# Shaping an antibody Fv against the sulfur carrier protein ThiS

This site on ThiS, from Actinomycetota, posed a mixed chemical problem: aliphatic side chains on its strands lay beside threonine-rich loops, carboxylates and arginines. Covering such a surface meant removing water from polar and nonpolar groups alike.

Target sequence: MRVTINGSPREVPDGTTVAQAVRILTTATTGVAVALNDEVVTRGSWDTTALGDSDRVEVLTAVQGG

Starting Fv: VH: QVQLVQSGAEVKKPGESLKISCKGSGYDFDMIDVGWVRQKPGKGLEWVGIIFPAFSKTRYSPSFQGLVTFSADKSSSTAYLQWSSLQASDTAIYYCARESDDDNNWGMDVWGQGTTVTVSS VL: QSVLTQPPSASGTPGQRVTISCSGGSSNIGRYSVNWYQQLPATAPKLLIYNNNKRPSGVSDRFSGSKSGTSASLAISGLQSVDEADYFCAALGDRGKTALFGGGTKLTVL

Predicted complex (target, then binder):
């Protein structure tokens, strides 16, 4: 399926979760926040929230001074 | 060290407004969600809602929708809970807690000490 | 209504193993991880167990958690008087949008 992650188109397997999408962008275990179609996905629901076709994922990281 | 420090106890009358604070330190306040939890005297814990500073968004428990307002000031690393018109039934201890900053896990891993709010005539 | 149900009280003697149950449904415990919180008298809650069975740093291995289907259990082995507290289970509900707490269990050490 095709999704958008931080404004960039990507092909991902069907059944890809928010947790898996985060790991595409970062290995950081802290300081990461996620929204799916402008709705915040809490950390406790990342691995149970599946992406759908044409979903928009925004991943924010706490990269300071970089 | 990670900590949350809440504002002091409040004694109010019905109909008065109130804003209480929760200051975070020792972590990236802007990237970590802050939950609010109520505990009425002798009762259990009730989830009030959560604020997401990173996205400038809030989510309220259905039981509290329209009754309270959350806000945050990123520059002071402080979250706020406020009422426009207190009722006696708002008498409780109010805790803030941050969401766990570890792995793909829901959990409130650091709690403030609580703010006791007493509303009486 | 989606509610997490706990026994209101539990008791044991020093050295015993006690368990505290938490019952929910398919839309909360059946789908999302269970956490446990300990609240000592006149203190804020403390995260005791997360992700069903994991302990934060500094939590004794006498505490263990498990989950099966729509139910969860907290076990305390080698019961000590300092374990006397209220214990709350918690899980997400409403498609991960809300959090739920159990009603709490007051543990008495006899």
């Amino acid at each position: 399926m095709r999704v958008t992650i931080n404004g960039s188109p990507r092909e991902v397997p069907d059944g890809t979760t928010v947790a898996q999408a985060v790991r595409i962008l970062t290995t950081a275990t802290t300081g990461v926040a996620v929204a799916l179609n402008d709705e915040v996905v809490t950390r406790g629901s990342w691995d149970t929230t599946a992406l759908g076709d044409s979903d928009r994922v925004e991943v924010l990281t706490a990269v300071q001074g970089g | 060290q990670v900590q949350l420090v809440q504002s002091g106890a409040e004694v109010k009358k019905p109909g008065e407004s109130l804003k209480i604070s929760c200051k975070g330190s020792g972590y990236d306040f802007d990237m970590i969600d802050v939950g609010w939890v109520r505990q009425k005297p002798g009762k259990g814990l009730e989830w009030v809602g959560i604020i997401f500073p990173a996205f400038s968004k809030t989510r309220y428990s259905p039981s509290f929708q329209g009754l309270v307002t959350f806000s945050a000031d990123k520059s002071s690393s402080t979250a706020y809970l406020q009422w426009s018109s207190l009722q006696a039934s708002d008498t409780a201890i109010y805790y803030c807690a941050r969401e766990s900053d570890d792995d793909n896990n829901w959990g409130m891993d650091v709690w403030g000490q609580g703010t006791t709010v007493t509303v009486s005539s | 209504q989606s509610v997490l149900t706990q026994p209101p009280s539990a008791s044991g003697t020093p050295g015993q193993r006690v368990t505290i149950s938490c019952s929910g449904g398919s839309s909360n415990i059946g789908r999302y991880s269970v956490n446990w919180y300990q609240q000592l008298p006149a203190t804020a809650p403390k995260l005791l167990i997360y992700n069903n069975n994991k302990r934060p740093s500094g939590v004794s291995d006498r505490f263990s958690g498990s989950k099966s289907g729509t139910s969860a259990s907290l076990a305390i082995s080698g019961l000590q008087s300092v374990d006397e507290a209220d214990y709350f289970c918690a899980a997400l509900g409403d498609r991960g949008k809300t959090a739920l707490f159990g009603g709490g269990t007051k543990l008495t050490v006899l």

Every structure and binding effect described here was computed, not measured. The prefixes H: and L: mark the binder's heavy and light chains, and unprefixed residues belong to the target. Numbering is sequential along each chain rather than by an antibody scheme. A script chose the swaps and applied them to the parent, the best design so far.

## Design 1: H:Phe55→Leu + H:Asn104→Glu + H:Asn105→Gln + L:Leu92→Ser

H:Phe55 in CDR-H2 lay against Ala33, Val34, Ala35, Val40, Glu58 and Leu60, while L:Leu92 in CDR-L3 covered Gly44 and Ser45. Neither CDR-H3 asparagine had a lasting contact.

Carrying these swaps, the modelled complex appeared far less stable than the parent, and no reliable pose emerged. Shrinking two hydrophobic side chains plausibly cost packing, though no single swap could be blamed.

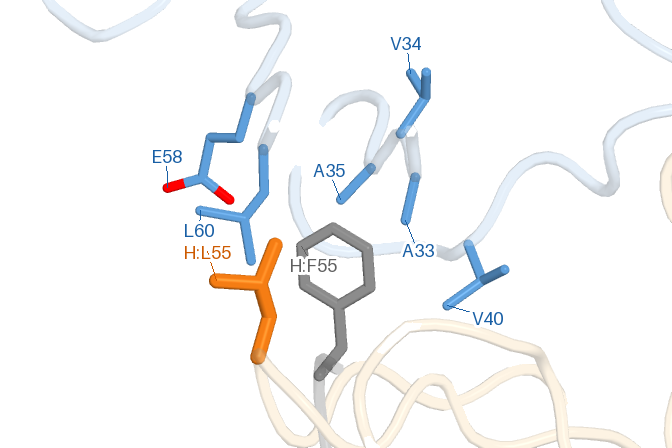
H:Phe55→Leu beside Ala33, Val34, Val40 and Leu60, with the old side chain gray, the new one orange and target residues blue. Throughout, dashed lines are the polar contacts of just the one model drawn; the text counts only contacts that most of the models share.

## Design 2: H:Asp28→Glu + H:Phe55→Tyr + H:Ser100→Gly + H:Asn104→Lys

H:Asp28 in CDR-H1 grazed Ala62, and H:Phe55 covered the strand patch around Val34. In CDR-H3, H:Ser100 brushed Arg43 and H:Asn104 had no regular partner.

Were the binder to take on these swaps, the predicted result would be a large loss of binding. The variant could not be placed with confidence, so contacts offered no explanation.

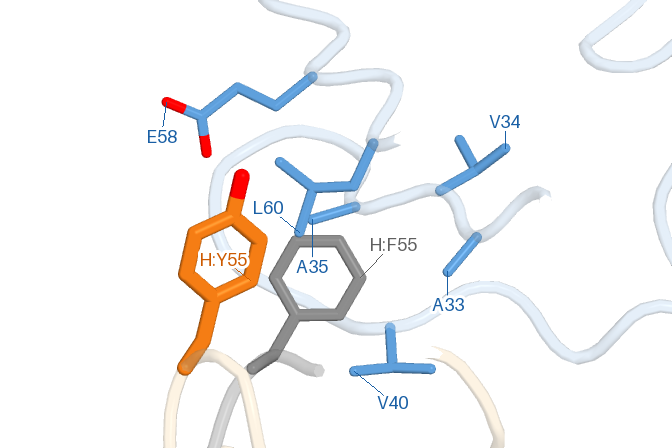
H:Phe55→Tyr near Ala33, Val34, Ala35 and Leu60.

## Design 3: H:Asp102→Glu

H:Asp102 in CDR-H3 made only glancing contact with Thr29 and Arg43.

The computed outcome was no real change in binding, and the parent stayed. Glutamate rested against Thr30, but keeping the charge while adding one methylene apparently mattered little.

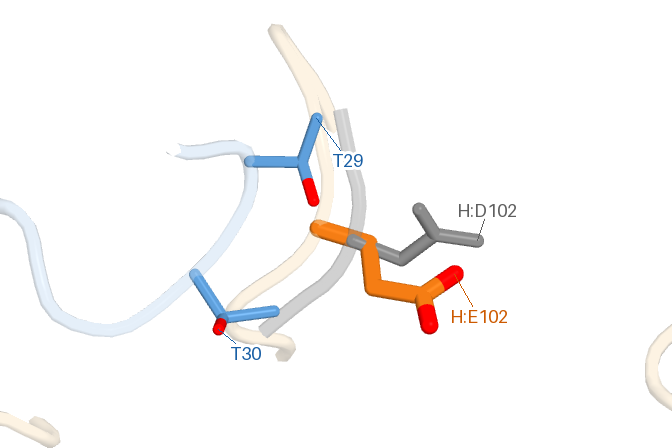
H:Asp102→Glu beside Thr29 and Thr30.

## Design 4: H:Phe55→Tyr + L:Tyr32→Thr

H:Phe55 sat on the strand patch, and L:Tyr32 in CDR-L1 leaned on the helical Ser45.

With both swaps, the predicted complex looked much less stable than the parent and had no dependable pose. Threonine may have been too short to replace the light-chain ring, but that swap was not tested alone.

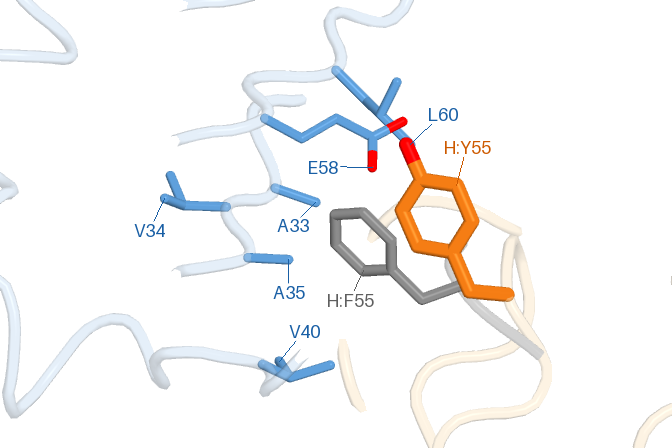
H:Phe55→Tyr laid onto the parent's pose, near Val34, Val40 and Leu60.

## Design 5: H:Arg59→Val + L:Arg31→Ser

H:Arg59 in CDR-H2 hydrogen-bonded to the backbone of Val40, and L:Arg31 in CDR-L1 just reached Thr48.

Taking on this pair was predicted to weaken binding greatly, and the binding geometry became uncertain. Valine's side chain cannot donate a hydrogen bond, and losing positive charge near the acidic Asp38 and Glu39 may also have hurt.

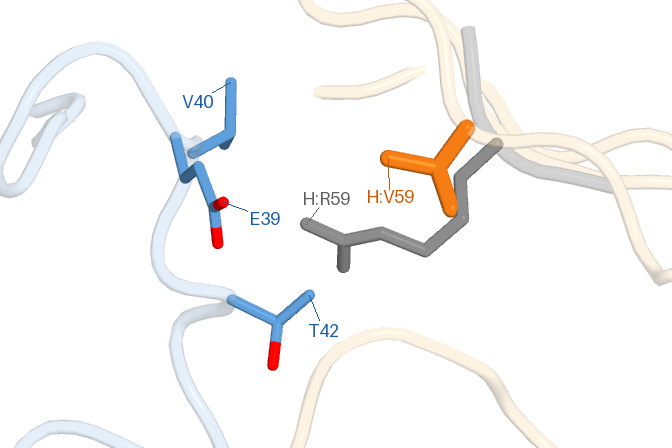
H:Arg59→Val near Glu39, Val40 and Thr42.

## Design 6: H:Phe55→Glu + H:Asn104→Gln + L:Gly96→Asn + L:Lys97→Arg

H:Phe55 covered the strands, whereas H:Asn104 had no persistent contact. In CDR-L3, the backbone of L:Gly96 hydrogen-bonded to Thr42, and L:Lys97 formed a salt bridge with Glu39.

The predicted outcome was a large loss of binding, with no trustworthy pose. A carboxylate on a largely nonpolar patch was one likely liability, since burying charge is costly, but the other swaps could have contributed.

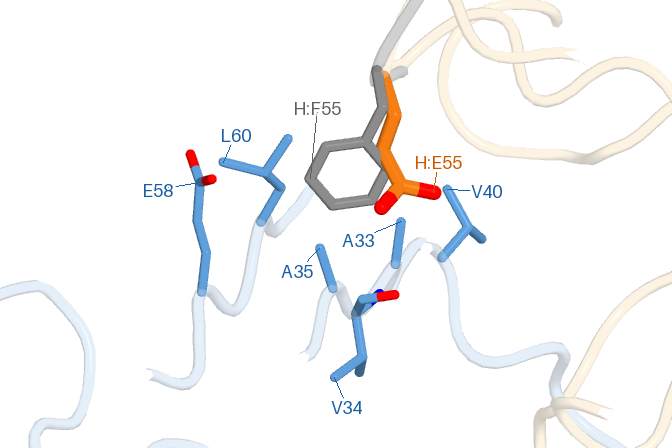
H:Phe55→Glu laid onto the parent's pose, near Val34, Glu58 and Leu60.

## Design 7: H:Met31→Asn

H:Met31 in CDR-H1 nestled among Gly31, Val32, Leu60, Thr61 and Ala62.

Carrying this one swap, the modelled complex appeared far less stable than the parent. No pose was well defined, but the short, polar amide probably could not replace methionine's flexible, hydrophobic surface. The starting design remained the parent.

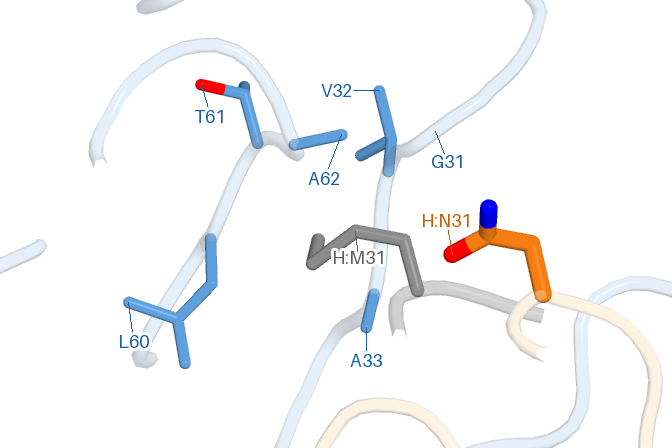
H:Met31→Asn among Gly31, Val32, Leu60, Thr61 and Ala62.

## Design 8: H:Asp103→Thr + H:Asn105→Arg

In CDR-H3, H:Asp103 only skimmed Thr29 and Arg43, and H:Asn105 had no settled partner.

Were the binder to adopt both swaps, the expected result would be a large improvement in binding, so this design became the parent. H:Thr103 hydrogen-bonded to Arg23, engaged the Thr29 backbone through both its side chain and its own backbone, and fitted against Thr29, Val32 and Trp46. H:Arg105 merely brushed Arg43. The H:Asp101 backbone gained a hydrogen bond to Arg43, while L:Lys97 lost its salt bridge.

Threonine offers both a hydroxyl and a methyl group, which plausibly suited this partly polar, partly hydrophobic spot. The two swaps were never separated, however.

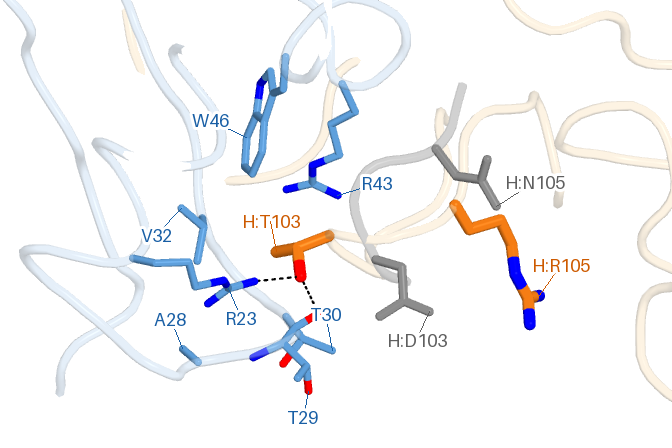
H:Asp103→Thr + H:Asn105→Arg with Arg23, Thr29, Val32, Arg43 and Trp46.

## Design 9: L:Gly96→Ala

L:Gly96 held Thr42 through a hydrogen bond from its own backbone.

The computed outcome was a large loss of binding. Alanine only grazed Thr42 and Ser45, the hydrogen bond disappeared, and a salt bridge that the parent made between H:Arg59 and Glu39 broke. The turn may have needed glycine's conformational freedom or lacked room for a methyl group.

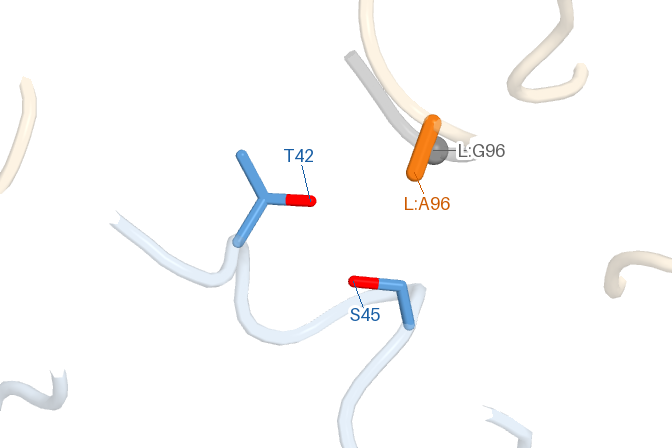
L:Gly96→Ala beside Thr42 and Ser45.

## Design 10: H:Asp28→Asn

H:Asp28 sat at the rim of the interface, lightly touching Ala62.

Carrying the neutral amide, the modelled complex appeared more stable than the parent, and the swap was kept. Asparagine touched Ala62 just as lightly. Elsewhere, L:Arg31 hydrogen-bonded to the Thr48 backbone, L:Lys97 replaced H:Arg59 as the salt-bridge partner of Glu39, and H:Asp101 lost its bond to Arg43. Removing a negative charge may have helped, but local contacts did not explain the gain.

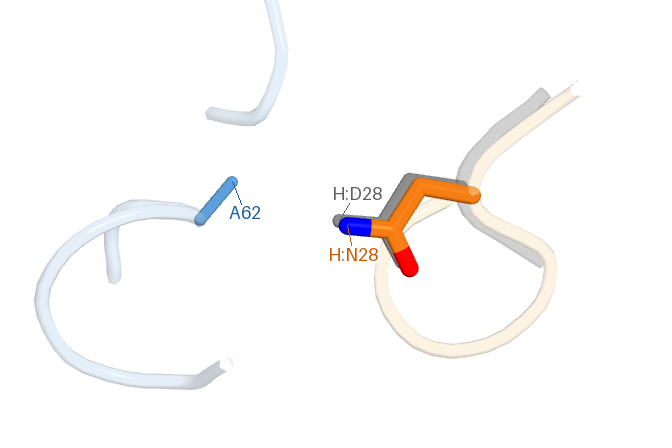
H:Asp28→Asn beside Ala62.

## Design 11: H:Thr103→Asp + H:Arg105→Asn

These swaps restored two starting residues. H:Thr103 had bonded to Arg23 and Thr29 and rested on Val32 and Trp46, while H:Arg105 skimmed Arg43.

Taking on the reversal was predicted to weaken binding sharply. Aspartate formed salt bridges with Arg23 and Arg43 and still touched Thr29, but gave up the backbone bonds and the contacts with Val32 and Trp46. L:Gly96 also lost its bond to Thr42. Charge pairing apparently could not repay the loss of a close fit.

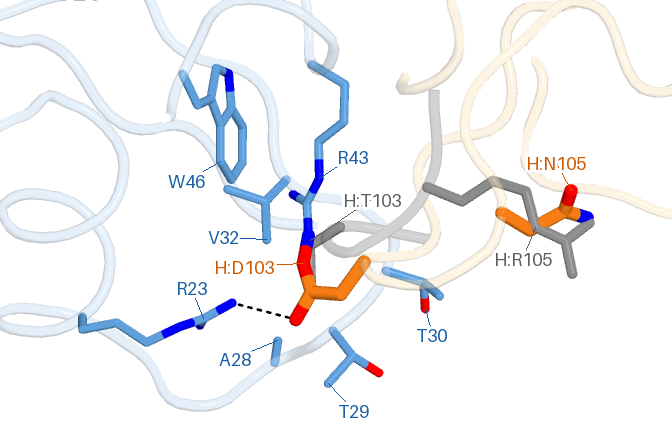
H:Thr103→Asp + H:Arg105→Asn with Arg23, Thr29, Val32, Arg43 and Trp46.

## Design 12: H:Lys57→Tyr + L:Tyr32→Asn

H:Lys57 in CDR-H2 lay along Val40 and hydrogen-bonded to the Asp38 backbone. L:Tyr32 rested on Ser45.

The predicted outcome was a large loss of binding, and no convincing pose was found. A rigid ring may have been a poor substitute for lysine's flexible reach, or asparagine for the light-chain aromatic.

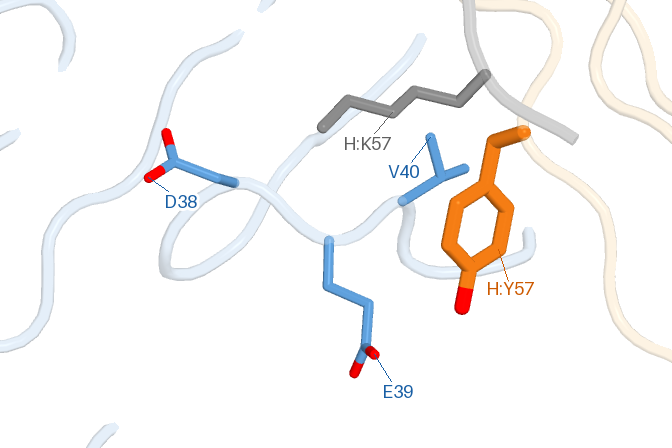
H:Lys57→Tyr near Asp38, Glu39 and Val40.

## Design 13: L:Arg31→Glu + L:Leu92→Ala

L:Arg31 donated a hydrogen bond to the Thr48 backbone, and L:Leu92 covered Gly44 and Ser45.

With this pair, the computed complex looked far less stable than the parent. Glutamate scarcely reached Thr48, and alanine made no lasting contact. L:Tyr32 lost its packing against Ser45 and L:Gly96 its bond to Thr42, although H:Asp101 gained a salt bridge with Arg43. Losing a donor and hydrophobic bulk together seemed to loosen the light chain's hold.

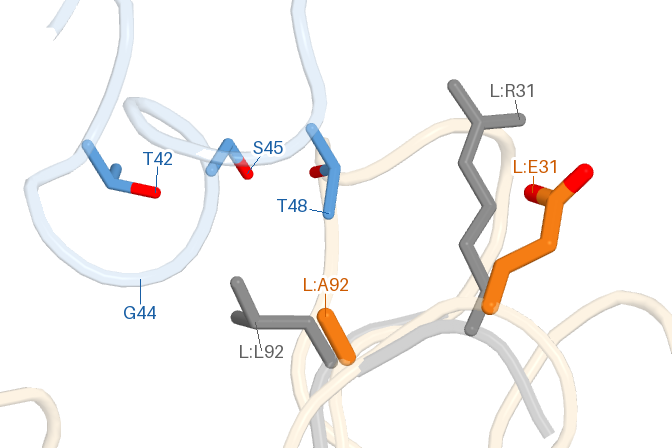
L:Arg31→Glu + L:Leu92→Ala near Thr42, Gly44, Ser45 and Thr48.

## Design 14: H:Phe55→Tyr

H:Phe55 still contacted Ala33, Val34, Ala35, Val40, Glu58 and Leu60.

Were the binder to take on tyrosine alone, the predicted result would be essentially unchanged binding, so the parent stayed. The ring kept most of its packing and added hydrogen bonds to the backbones of Ala33, Val34, Ala35 and Glu58. These perhaps only repaid the cost of stripping water from the hydroxyl. This tolerance pointed to the accompanying swaps in designs 2 and 4, although their parent differed.

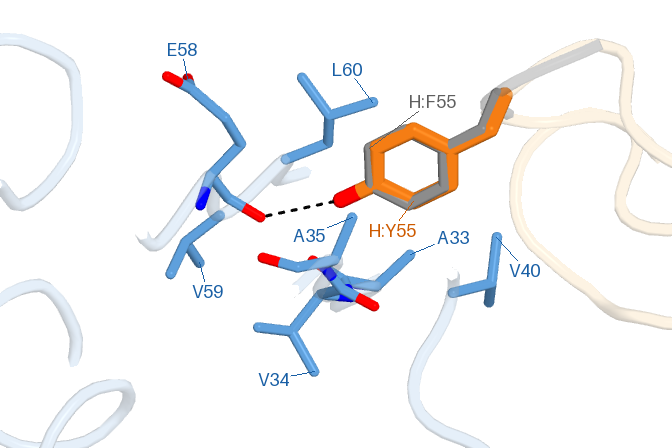
H:Phe55→Tyr with Ala33, Val34, Ala35, Glu58 and Leu60.

## Design 15: H:Pro53→Leu + H:Phe55→Tyr + H:Asp102→Gln + L:Thr98→Ile

Neither H:Pro53 in CDR-H2 nor L:Thr98 in CDR-L3 consistently touched the target. H:Phe55 occupied the strand patch, and H:Asp102 grazed Thr29 and Arg43.

The computed outcome was a gain in binding, and all four swaps were kept. H:Tyr55 repeated its bonds to the strand backbones, and the H:Gln102 backbone hydrogen-bonded to Arg43. H:Leu53 and L:Ile98 found no steady partners, while H:Met31 drew away from Gly31 and Val32. Because tyrosine alone had been neutral, the gain probably required at least one other swap, perhaps through altered loop shape or reduced negative charge.

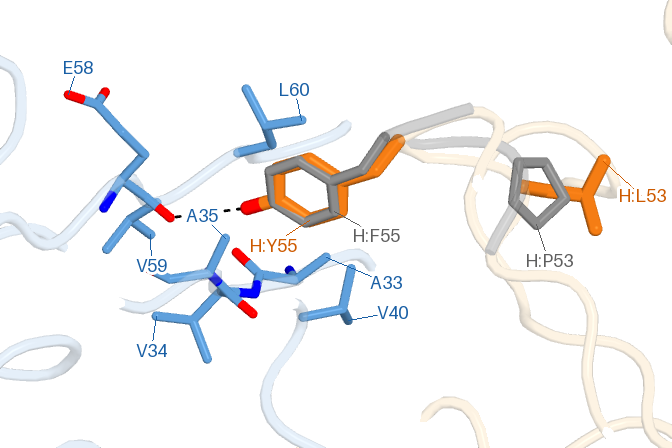
H:Pro53→Leu + H:Phe55→Tyr with Ala33, Val34, Ala35, Glu58 and Leu60.

## Design 16: H:Phe52→Leu

H:Phe52 in CDR-H2 pressed against Val40.

Carrying leucine, the modelled complex appeared far less stable than the parent. The Val40 contact survived, but H:Lys57 lost its bond to Asp38, H:Thr103 its bond to Arg23, and L:Leu92 its packing against Ser45. The ring may have braced the wider interface.

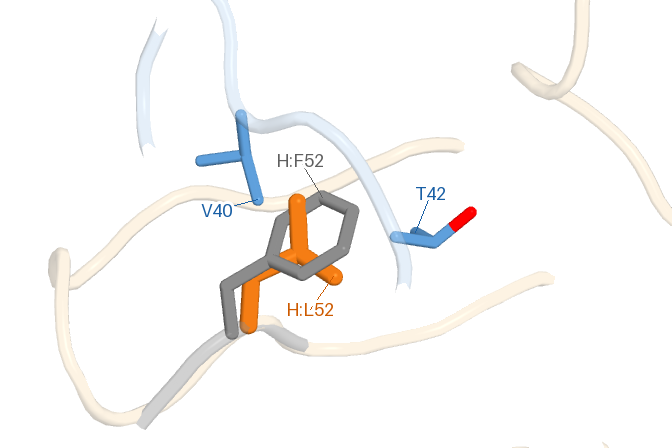
H:Phe52→Leu beside Val40 and Thr42.

## The resulting Fv

Design 15 was the best overall, with a confidently modelled interface and far better predicted binding than the start. It carried H:Asp28→Asn + H:Pro53→Leu + H:Phe55→Tyr + H:Asp102→Gln + H:Asp103→Thr + H:Asn105→Arg + L:Thr98→Ile.

Final Fv: VH: QVQLVQSGAEVKKPGESLKISCKGSGYNFDMIDVGWVRQKPGKGLEWVGIIFLAYSKTRYSPSFQGLVTFSADKSSSTAYLQWSSLQASDTAIYYCARESDQTNRWGMDVWGQGTTVTVSS VL: QSVLTQPPSASGTPGQRVTISCSGGSSNIGRYSVNWYQQLPATAPKLLIYNNNKRPSGVSDRFSGSKSGTSASLAISGLQSVDEADYFCAALGDRGKIALFGGGTKLTVL

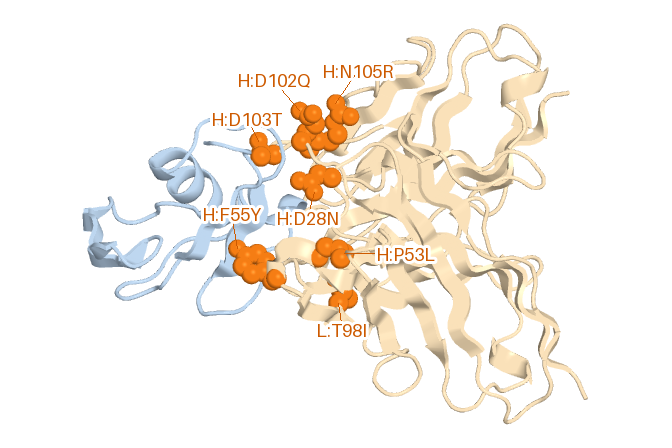
The final complex, with the target pale blue, the binder pale orange and the changed side chains as orange spheres.

## What this target wanted from a binder

On the strands and around Val40, the predictions favored hydrophobic bulk: H:Met31, H:Phe52, and either H:Phe55 or H:Tyr55. Near Thr29 and Trp46, they favored the small, neutral H:Thr103, tested only together with H:Arg105. Beside Thr42, they preferred L:Gly96 even to alanine.

The best model also kept the long donors H:Lys57 and H:Arg59 on the target's loop backbone, L:Lys97 opposite Glu39, and L:Tyr32 and L:Leu92 over the helix at Ser45, though these were changed only in combinations.

The predictions argued against shrinking the packing residues or trading a close fit for salt bridges. Every predicted gain included replacing a heavy-chain aspartate with a neutral polar residue, so the target's arginines were not reason enough to present an acid.